# Designing a nanobody against a bacterial TIR domain

The target is a TIR domain-containing protein from Microbacteriaceae: MTKHIFLSFVEEDLALVRLFRGQAKNKKSALEFDDYSVKEPYNSTNATYIRSQISAKIRAASVTIVLIGDDTHKSEWVEWEIAKSVELGNKVIGVRLKAGVITPAALTNVRARVIGWDIDAIVLAIG

The starting nanobody, numbered sequentially along its chain, is: DVQLQASGGGSVQAGGSLRLSCVASQNLDDFFAMGWYRQVPGSQRERVALIIDGLTLYAGSVEGRFTISRDNAKNSIYLQMNNLKPEDSAVYYCRARGLKPYWGQGTQVTVSS

In silico complex, binder last:
Amino acid sequence: MTKHIFLSFVEEDLALVRLFRGQAKNKKSALEFDDYSVKEPYNSTNATYIRSQISAKIRAASVTIVLIGDDTHKSEWVEWEIAKSVELGNKVIGVRLKAGVITPAALTNVRARVIGWDIDAIVLAIG
Amino acid sequence: DVQLQASGGGSVQAGGSLRLSCVASQNLDDFFAMGWYRQVPGSQRERVALIIDGLTLYAGSVEGRFTISRDNAKNSIYLQMNNLKPEDSAVYYCRARGLKPYWGQGTQVTVSS
């Protein structure tokens, strides 16, 4: 069964995120990822519009995966995406992109599983 | 342009309490994240407490002792700091995040043994 995944990550990790997505595609996994989150500023107004766009993508998914690099724990957008994902009923897990990363406090607060970068294990963890 | 005015710092003995206040120049609903950070000389600012859409998050070193809250009518966020320790001595900054981040000026907290 195909799972629709919202990926939450920071722009600093984009190269690793592309590798992660490519690895999942190469394994022909049942993971179907949305487009990347829109985080570019809209000049006119506003975080409200950006939040509405991201909320729609989260609502369309059943699982949120937070890809954790060196800077992910500092990102208010990532932590907001975690909070919104729980509010909207998604299963939330964290995936470490490298050793030694700091888990975002919002993941710990919601008691989300945090696992390593292993596509087969990730597919099993999301069910 | 958003302005944040922090206040409420001071000197207290260990075990004491302080309440920090931060007043924003506009409605708090314009921000999706609001919080308090602290900095000792020579170190980076560290996050102490954060509100995101009703979720509150705390640094482990202050959990159970500090409480962040907001009052939309007063455009204000607060940090209630109880059972203060000398390690809590720092300059405290409020921060609000909308499209971009905004910082208040710091308020000094000094805790003596």
């Amino acid at each position: 069964m195909t799972k629709h995944i919202f990926l939450s990550f920071v722009e600093e990790d984009l190269a690793l995120v592309r590798l992660f997505r490519g690895q999942a595609k190469n394994k022909k996994s049942a993971l179907e990822f949305d487009d990347y989150s829109v985080k570019e500023p809209y000049n006119s107004t506003n975080a409200t519009y950006i939040r509405s766009q991201i909320s729609a993508k989260i609502r369309a998914a059943s699982v949120t995966i937070v890809l954790i690099g060196d800077d992910t724990h500092k990102s208010e957008w990532v932590e907001w995406e975690i909070a919104k994902s729980v509010e909207l009923g998604n299963k939330v897990i964290g995936v470490r992109l490298k050793a030694g990363v700091i888990t975002p406090a919002a993941l710990t607060n919601v008691r989300a599983r945090v696992i390593g970068w292993d596509i087969d294990a990730i597919v099993l963890a999301i069910g | 342009d958003v302005q944040l005015q922090a206040s409420g710092g001071g000197s207290v003995q260990a075990g004491g309490s302080l309440r920090l206040s931060c007043v924003a120049s506009q409605n708090l609903d314009d921000f999706f994240a609001m919080g308090w950070y602290r900095q000792v000389p020579g170190s980076q600012r560290e996050r102490v407490a954060l509100i995101i859409d009703g979720l509150t998050l705390y640094a482990g070193s202050v959990e159970g002792r500090f409480t962040i809250s907001r009052d939309n009518a007063k455009n204000s966020i607060y940090l209630q700091m109880n059972n203060l320790k000398p390690e809590d001595s720092a300059v405290y900054y409020c921060r609000a995040r909308g499209l971009k981040p905004y910082w208040g000026q710091g308020t000094q907290v000094t805790v003596s043994s």

All structures and binding effects here are predicted by computation, not measured in a laboratory.

1. What does R97→S do in the nanobody's CDR3? It is predicted to weaken binding greatly. The arginine lies against the target's E76 and forms a salt bridge with it, whereas the serine candidate finds no reliable binding position. Serine is short and uncharged, so it probably cannot replace that pairing. The starting sequence remains the working design.

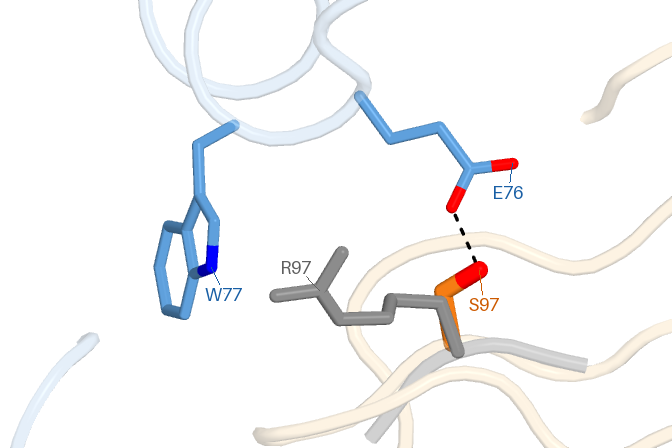
R97→S is shown beside the target's E76 and W77, with the old side chain gray, the new one orange and target residues blue. Dashes in these pictures mark polar contacts in a single prediction; the description keeps to bonds found in a majority of the models.

2. How does T56→N in CDR2 compare? This candidate scores above the working design and replaces it. Threonine and asparagine both only graze the target's N109. Elsewhere, the nanobody's D53 loses its salt bridge to the target's R51 and its hydrogen bond to W80, so the contacts do not explain the gain.

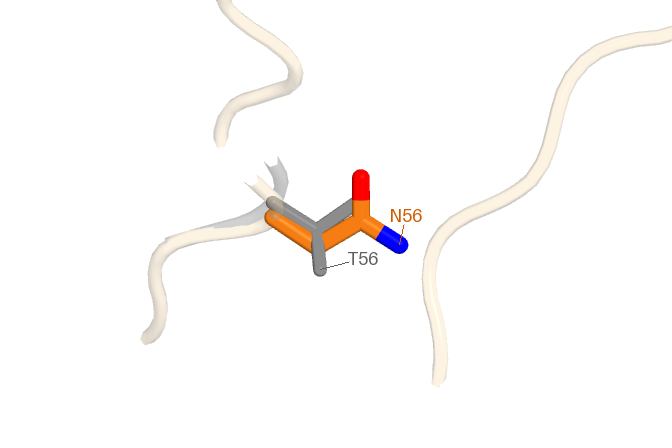
T56→N is shown with no target residue near enough to be drawn.

3. What happens with R97→L in CDR3? Predicted binding is much weaker, and the substitution is dropped. Leucine offers a greasy surface but cannot form arginine's salt bridge to the target's E76, and no dependable complex emerges. With serine and leucine faring alike, the likely need is for arginine's positive charge and reach.

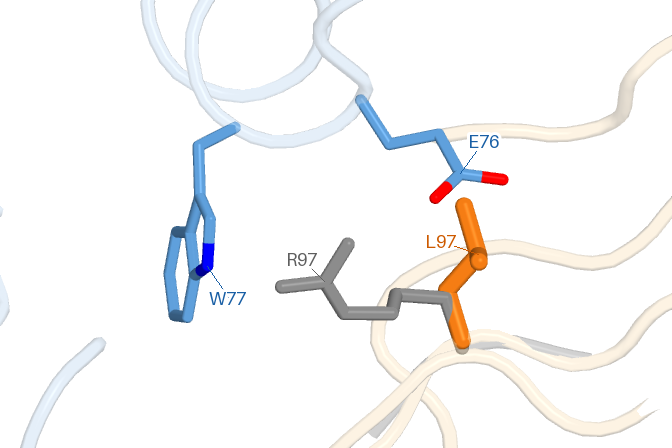
R97→L is laid onto the earlier design's pose, near the target's E76 and W77.

4. What is the effect of D53→S/G98→N, in CDR2 and CDR3? The predicted effect is positive, and both enter the working design. The nanobody's D53 has been forming a salt bridge with the target's K84 while sitting near the like-charged E87. Serine only brushes these residues, W80 and A83, so relief from repulsion may outweigh the lost bridge. At position 98, glycine skims the target's A47 and W77, and asparagine only A47. Neither substitution can be credited separately.

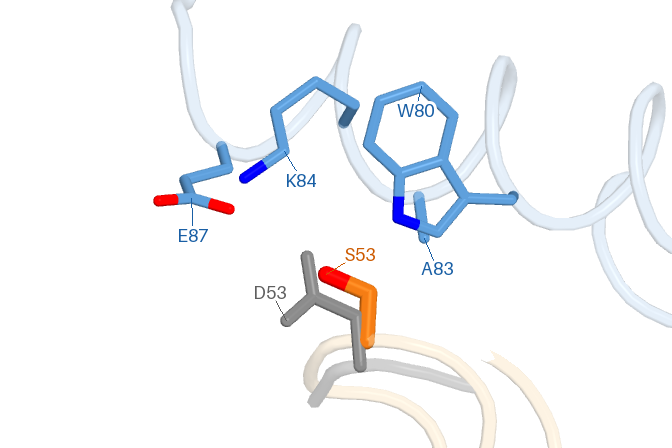
D53→S is shown among the target's W80, A83, K84 and E87.

5. How does F32→W fare in CDR1? It scores far below the working design and is not kept. Both rings rest against the target's R51, E76, W77 and W80, but with tryptophan the nanobody's neighboring A33 loses contact with E76. The larger ring may fit this spot awkwardly, although such similar contacts leave the size of the drop unexplained.

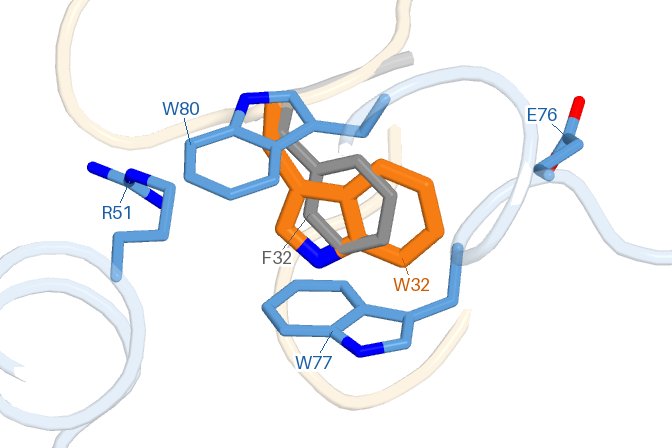
F32→W is shown with the target's R51, E76, W77 and W80.

6. What comes of F32→N/L57→K/R95→H/R97→W, spread over all three CDRs? The candidate is predicted to bind far worse and is set aside, with no trustworthy model of its complex. It removes both arginines that pair with the target's E76, the ring that meets W77 and W80, and the leucine lying along A105, A106 and N109. Replacing the nanobody's R97 is costly even alone, so this says little about the other substitutions.

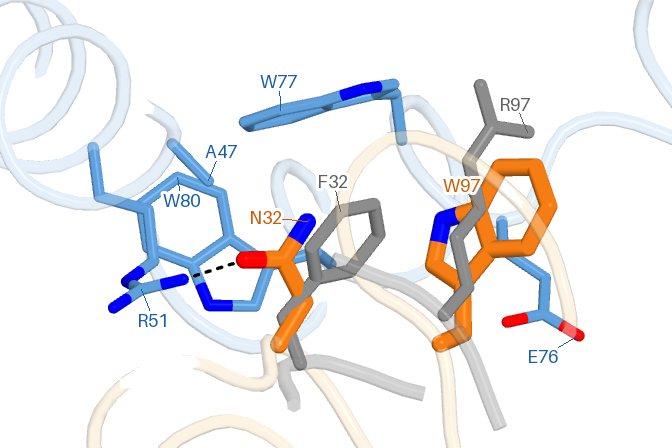
F32→N and R97→W are shown near the target's A47, R51, E76, W77 and W80.

7. Where does D29→W/F32→L/L50→Q/L57→M, in CDR1 and CDR2, leave the design? Predicted binding is far weaker, so nothing carries forward. The nanobody's D29 has only slight contact with the target's R51, as does its L50 with E76 and E79, while its F32 and L57 fit closely against the target. Leucine and methionine keep those last two positions hydrophobic, yet the candidate's placement becomes uncertain. Their altered shapes, the bulky tryptophan or the polar glutamine could each contribute.

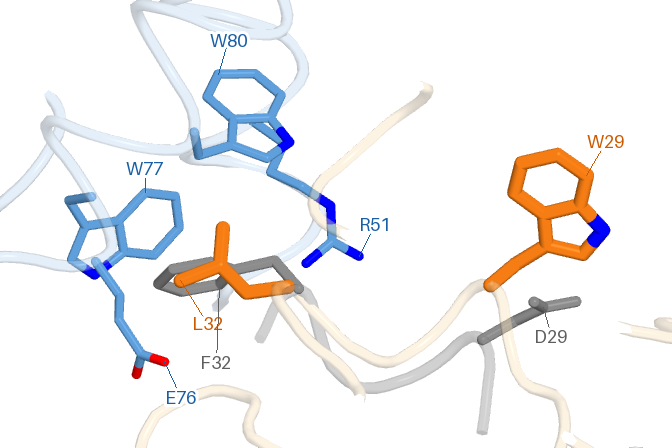
F32→L and D29→W are shown near the target's R51, E76, W77 and W80.

8. What follows from L55→I/L57→N in CDR2? The predicted effect is strongly negative, and the working design stands. The nanobody's L55 nestles against the target's A83 and V110, and its L57 against A105, A106 and N109. Isoleucine branches nearer the backbone and asparagine is polar, so either might spoil the fit to this largely nonpolar patch. No convincing bound structure is available to tell them apart.

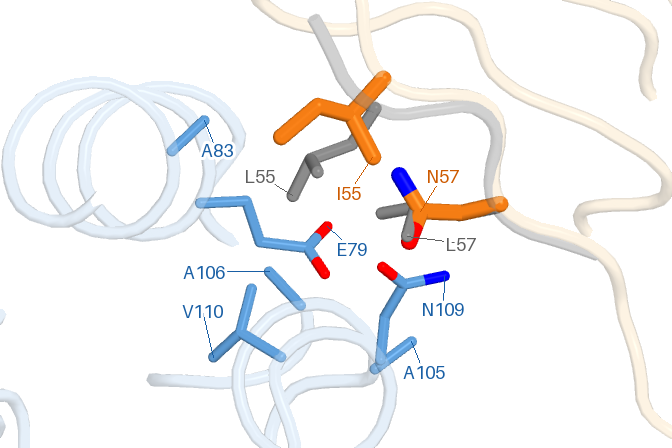
L55→I and L57→N are laid onto the earlier design's pose, with the target's E79, A83, A105, A106, N109 and V110.

9. How does F32→S/S53→F/L55→G/L57→W, in CDR1 and CDR2, turn out? It scores far below the working design and is discarded. Serine and glycine strip away the side chains that meet the target's W77, W80, A83 and V110. Large rings arrive at position 53, which only skirts the target's helix near K84, and at position 57, beside its A105 and A106. Gaps and crowding together may be why the model cannot place the nanobody reliably.

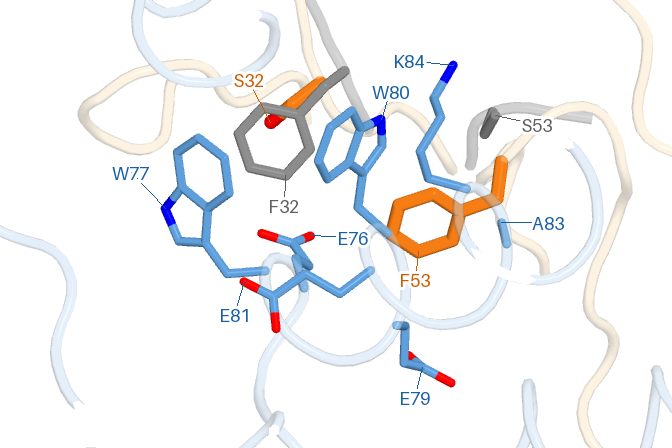
S53→F and F32→S are laid onto the earlier design's pose, near target residues including W77, W80, A83 and K84.

10. What does F31→L/L50→R/L55→R/L57→G do in CDR1 and CDR2? The set is predicted to weaken binding sharply and is not adopted. The nanobody shifts, and its new R50 forms a salt bridge with the target's E79. Its S53 gains a hydrogen bond to the target's R51, its N98 gains a backbone hydrogen bond to W77, and its L99 trades A47 for P41. However, positions 31, 55 and 57 no longer keep any lasting contact. The new polar bonds apparently cannot make up for the shift and the lost leucine packing.

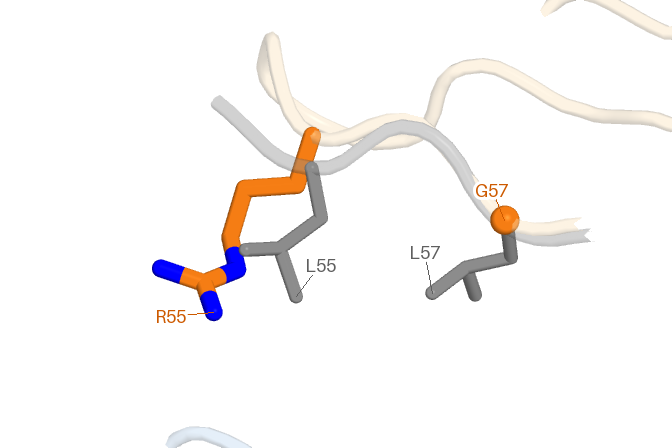
L55→R and L57→G are shown with the old binder laid onto the new pose and no target residue close enough to draw.

11. What about F32→I/L99→S, in CDR1 and CDR3? Predicted binding is essentially unchanged, and the working design stays as it is. Isoleucine meets the same target residues as phenylalanine (R51, E76, W77 and W80), suggesting that an aromatic ring is not essential. Serine gives up leucine's contacts with the target's A47 and I50 but stays against T45 and hydrogen-bonds to its backbone. Each substitution may be neutral, or their effects may cancel.

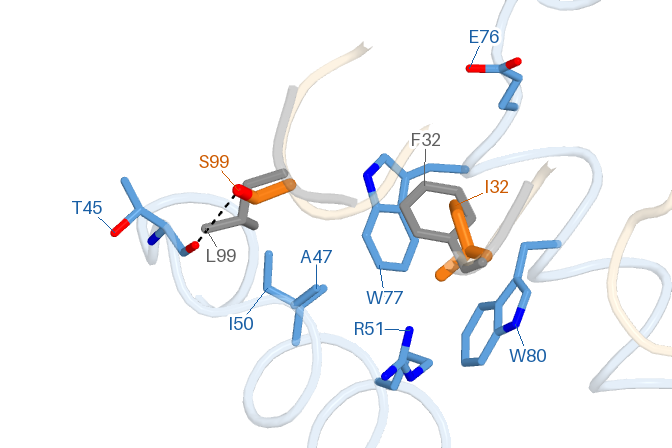
F32→I and L99→S are shown with the target's T45, A47, I50, R51, E76, W77 and W80.

12. How does I52→N in CDR2 affect the design? The nanobody is predicted to bind much worse, so isoleucine stays. It sits against the target's E76, E79 and W80, whereas the asparagine candidate has no well-defined position on the target. Even glutamates have nonpolar stems, and together with the tryptophan ring these probably suit a hydrocarbon better than an amide.

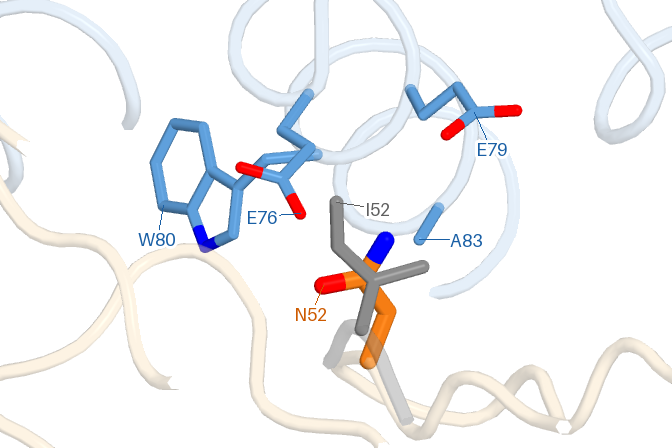
I52→N is shown with the target's E76, E79, W80 and A83.

13. What results from D30→E/F32→W/I52→Y/S53→I, in CDR1 and CDR2? The predicted effect is large and negative, and all are dropped. Every side chain grows, both at the close-fitting positions 32 and 52 and at 30 and 53, which lightly touch the target near its R51 and K84, respectively. Crowding around the target's W80 could explain why no credible complex forms, but F32→W is already damaging alone, so the others cannot be judged.

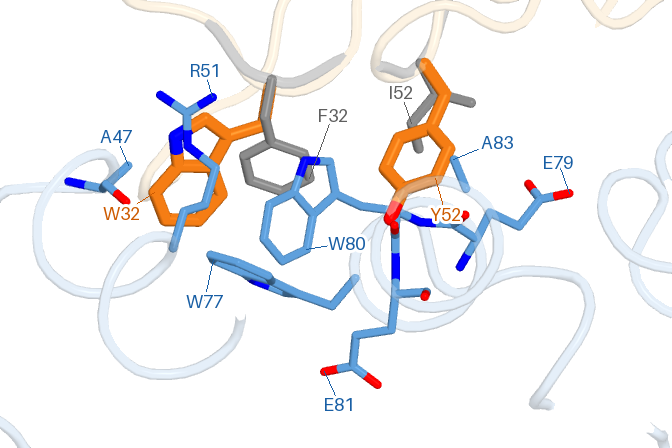
I52→Y and F32→W are laid onto the earlier design's pose, near target residues including R51, W77, E79 and W80.

14. What does L57→F do in CDR2? It scores far below the working design, which keeps its leucine. That leucine fits against the target's A105, A106 and N109, while with phenylalanine the binding position becomes uncertain. Both are hydrophobic, so the patch seems to select for shape. This also fits the earlier candidates carrying lysine, methionine, asparagine, tryptophan or glycine here, though each had other changes.

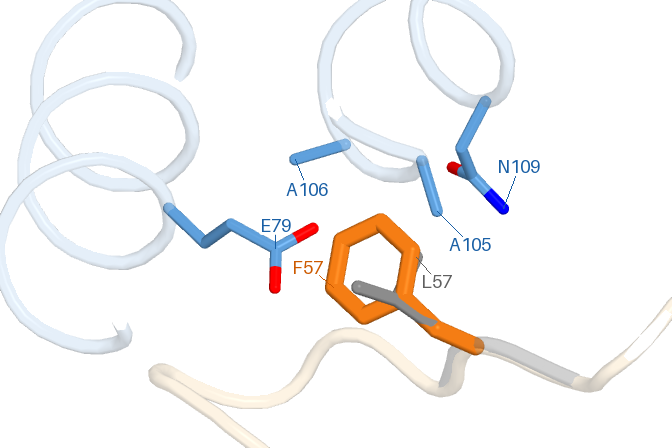
L57→F is laid onto the earlier design's pose, beside the target's E79, A105, A106 and N109.

15. How does N98→I in CDR3 compare? Predicted binding is much weaker, and asparagine is retained. Asparagine just reaches the target's A47, while isoleucine makes no persistent contact, and the nanobody's A33 and R97 no longer press against the target's E76. A side chain branched close to the backbone may disfavor a loop shape that glycine and asparagine both allow.

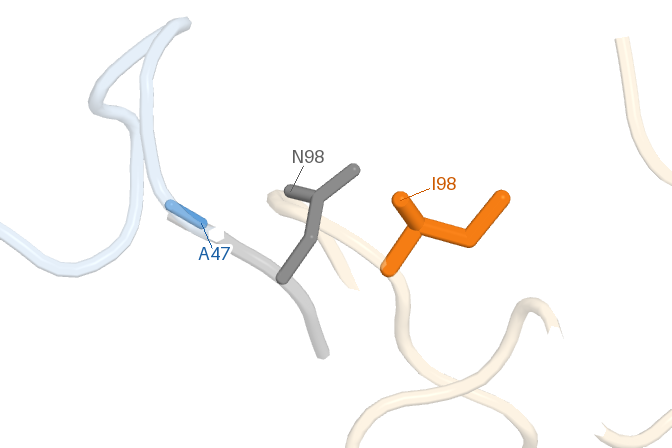
N98→I is shown near the target's A47.

16. What is the outcome of L57→K/L99→V, in CDR2 and CDR3? The pair is predicted to weaken binding severely and is left behind, with no dependable bound arrangement. Lysine brings a charge to the target's A105, A106 and N109, and valine shortens the side chain that reaches its T45, A47 and I50. Since the candidate with serine at position 99 holds level, lysine is the likelier cause, though it is not tested alone.

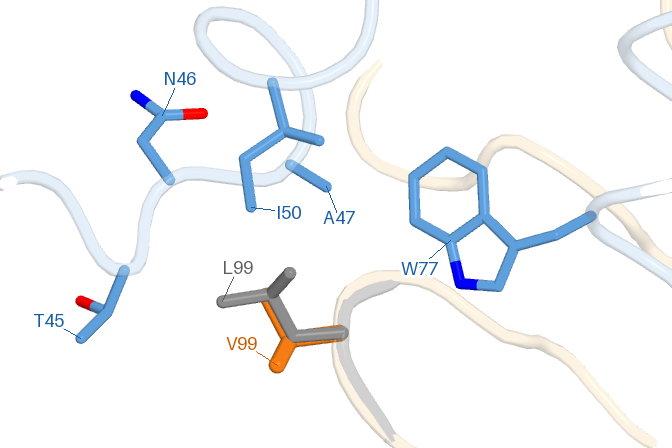
L99→V is laid onto the earlier design's pose, with the target's T45, N46, A47, I50 and W77.

17. What happens with G54→I in CDR2? The nanobody is predicted to bind better, and this candidate becomes the working design. Glycine makes no regular contact, but isoleucine settles against the target's V86 and E87, probably extending the nonpolar interface along that helix. The nanobody's A33 and R97 lose their packing against the target's E76 here too, so that loss alone is unlikely to explain the results for F32→W and N98→I.

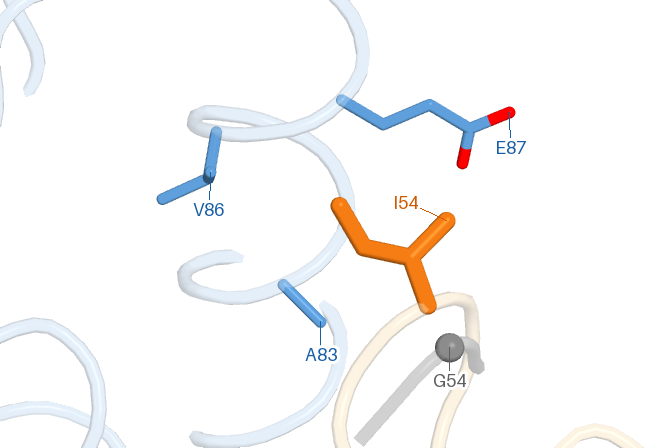
G54→I is shown with the target's A83, V86 and E87.

18. What is the effect of S53→G/N98→A/L99→I/P101→Y, in CDR2 and CDR3? Predicted binding is stronger, and all are carried forward. Glycine gives up a hydrogen bond that serine now makes to the target's E87, and only grazes W80 and A83. Alanine brushes the target's W77 as well as A47, isoleucine keeps leucine's contacts with T45 and A47, and tyrosine just reaches E76, where proline has no steady partner. The nanobody's L57 loses touch with the target's A105. These small shifts do not single out a cause for the gain.

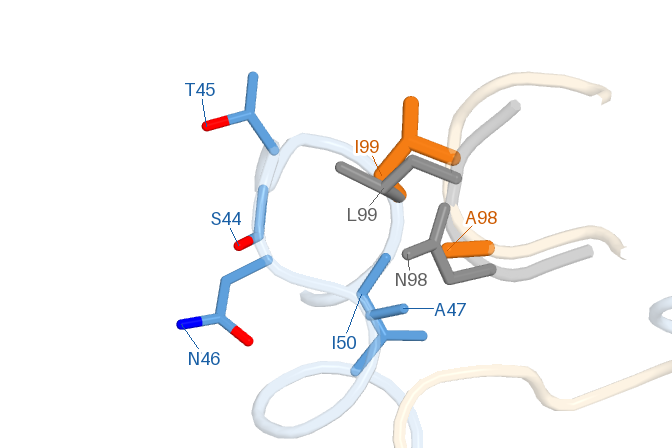
L99→I and N98→A are shown with the target's S44, T45, N46, A47 and I50.

This last candidate is the best overall. It carries D53→G/G54→I/T56→N/G98→A/L99→I/P101→Y relative to the start, is predicted to bind far better, and has a confidently modelled interface.

Its sequence is: DVQLQASGGGSVQAGGSLRLSCVASQNLDDFFAMGWYRQVPGSQRERVALIIGILNLYAGSVEGRFTISRDNAKNSIYLQMNNLKPEDSAVYYCRARAIKYYWGQGTQVTVSS

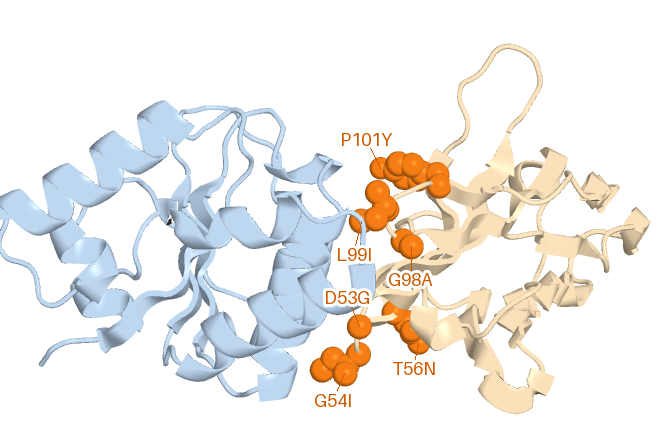
The final complex is shown with the target pale blue, the nanobody pale orange and the side chains that differ from the start as orange spheres.

The predictions favor a binder that meets this target's acidic residues with positive charge. The nanobody's R95 and R97 form salt bridges with the target's E76, its framework Y37 adds a hydrogen bond there, and its framework R47 pairs with the target's E79. Of these, only R97 is tested alone, and neither serine nor leucine can stand in for it.

Around those charges, the predictions favor hydrophobic side chains of the right shape. Phenylalanine, or possibly isoleucine, at position 32 and isoleucine at 52 suit the surface around the target's W80. The nanobody's I54 covers the target's V86 and E87, its L55 meets A83 and V110, and its L57 meets A106 and N109. At the edges, the nanobody's D29 and N56 make backbone hydrogen bonds with the target's R51 and N109, respectively.

On weaker evidence, small uncharged residues suit positions 53 and 98, while position 99, beside the target's T45 and A47, accepts leucine, isoleucine or serine. The predictions argue against tryptophan at 32, asparagine at 52, phenylalanine at 57 and isoleucine at 98, and against trading the CDR2 leucines' packing for new polar bonds.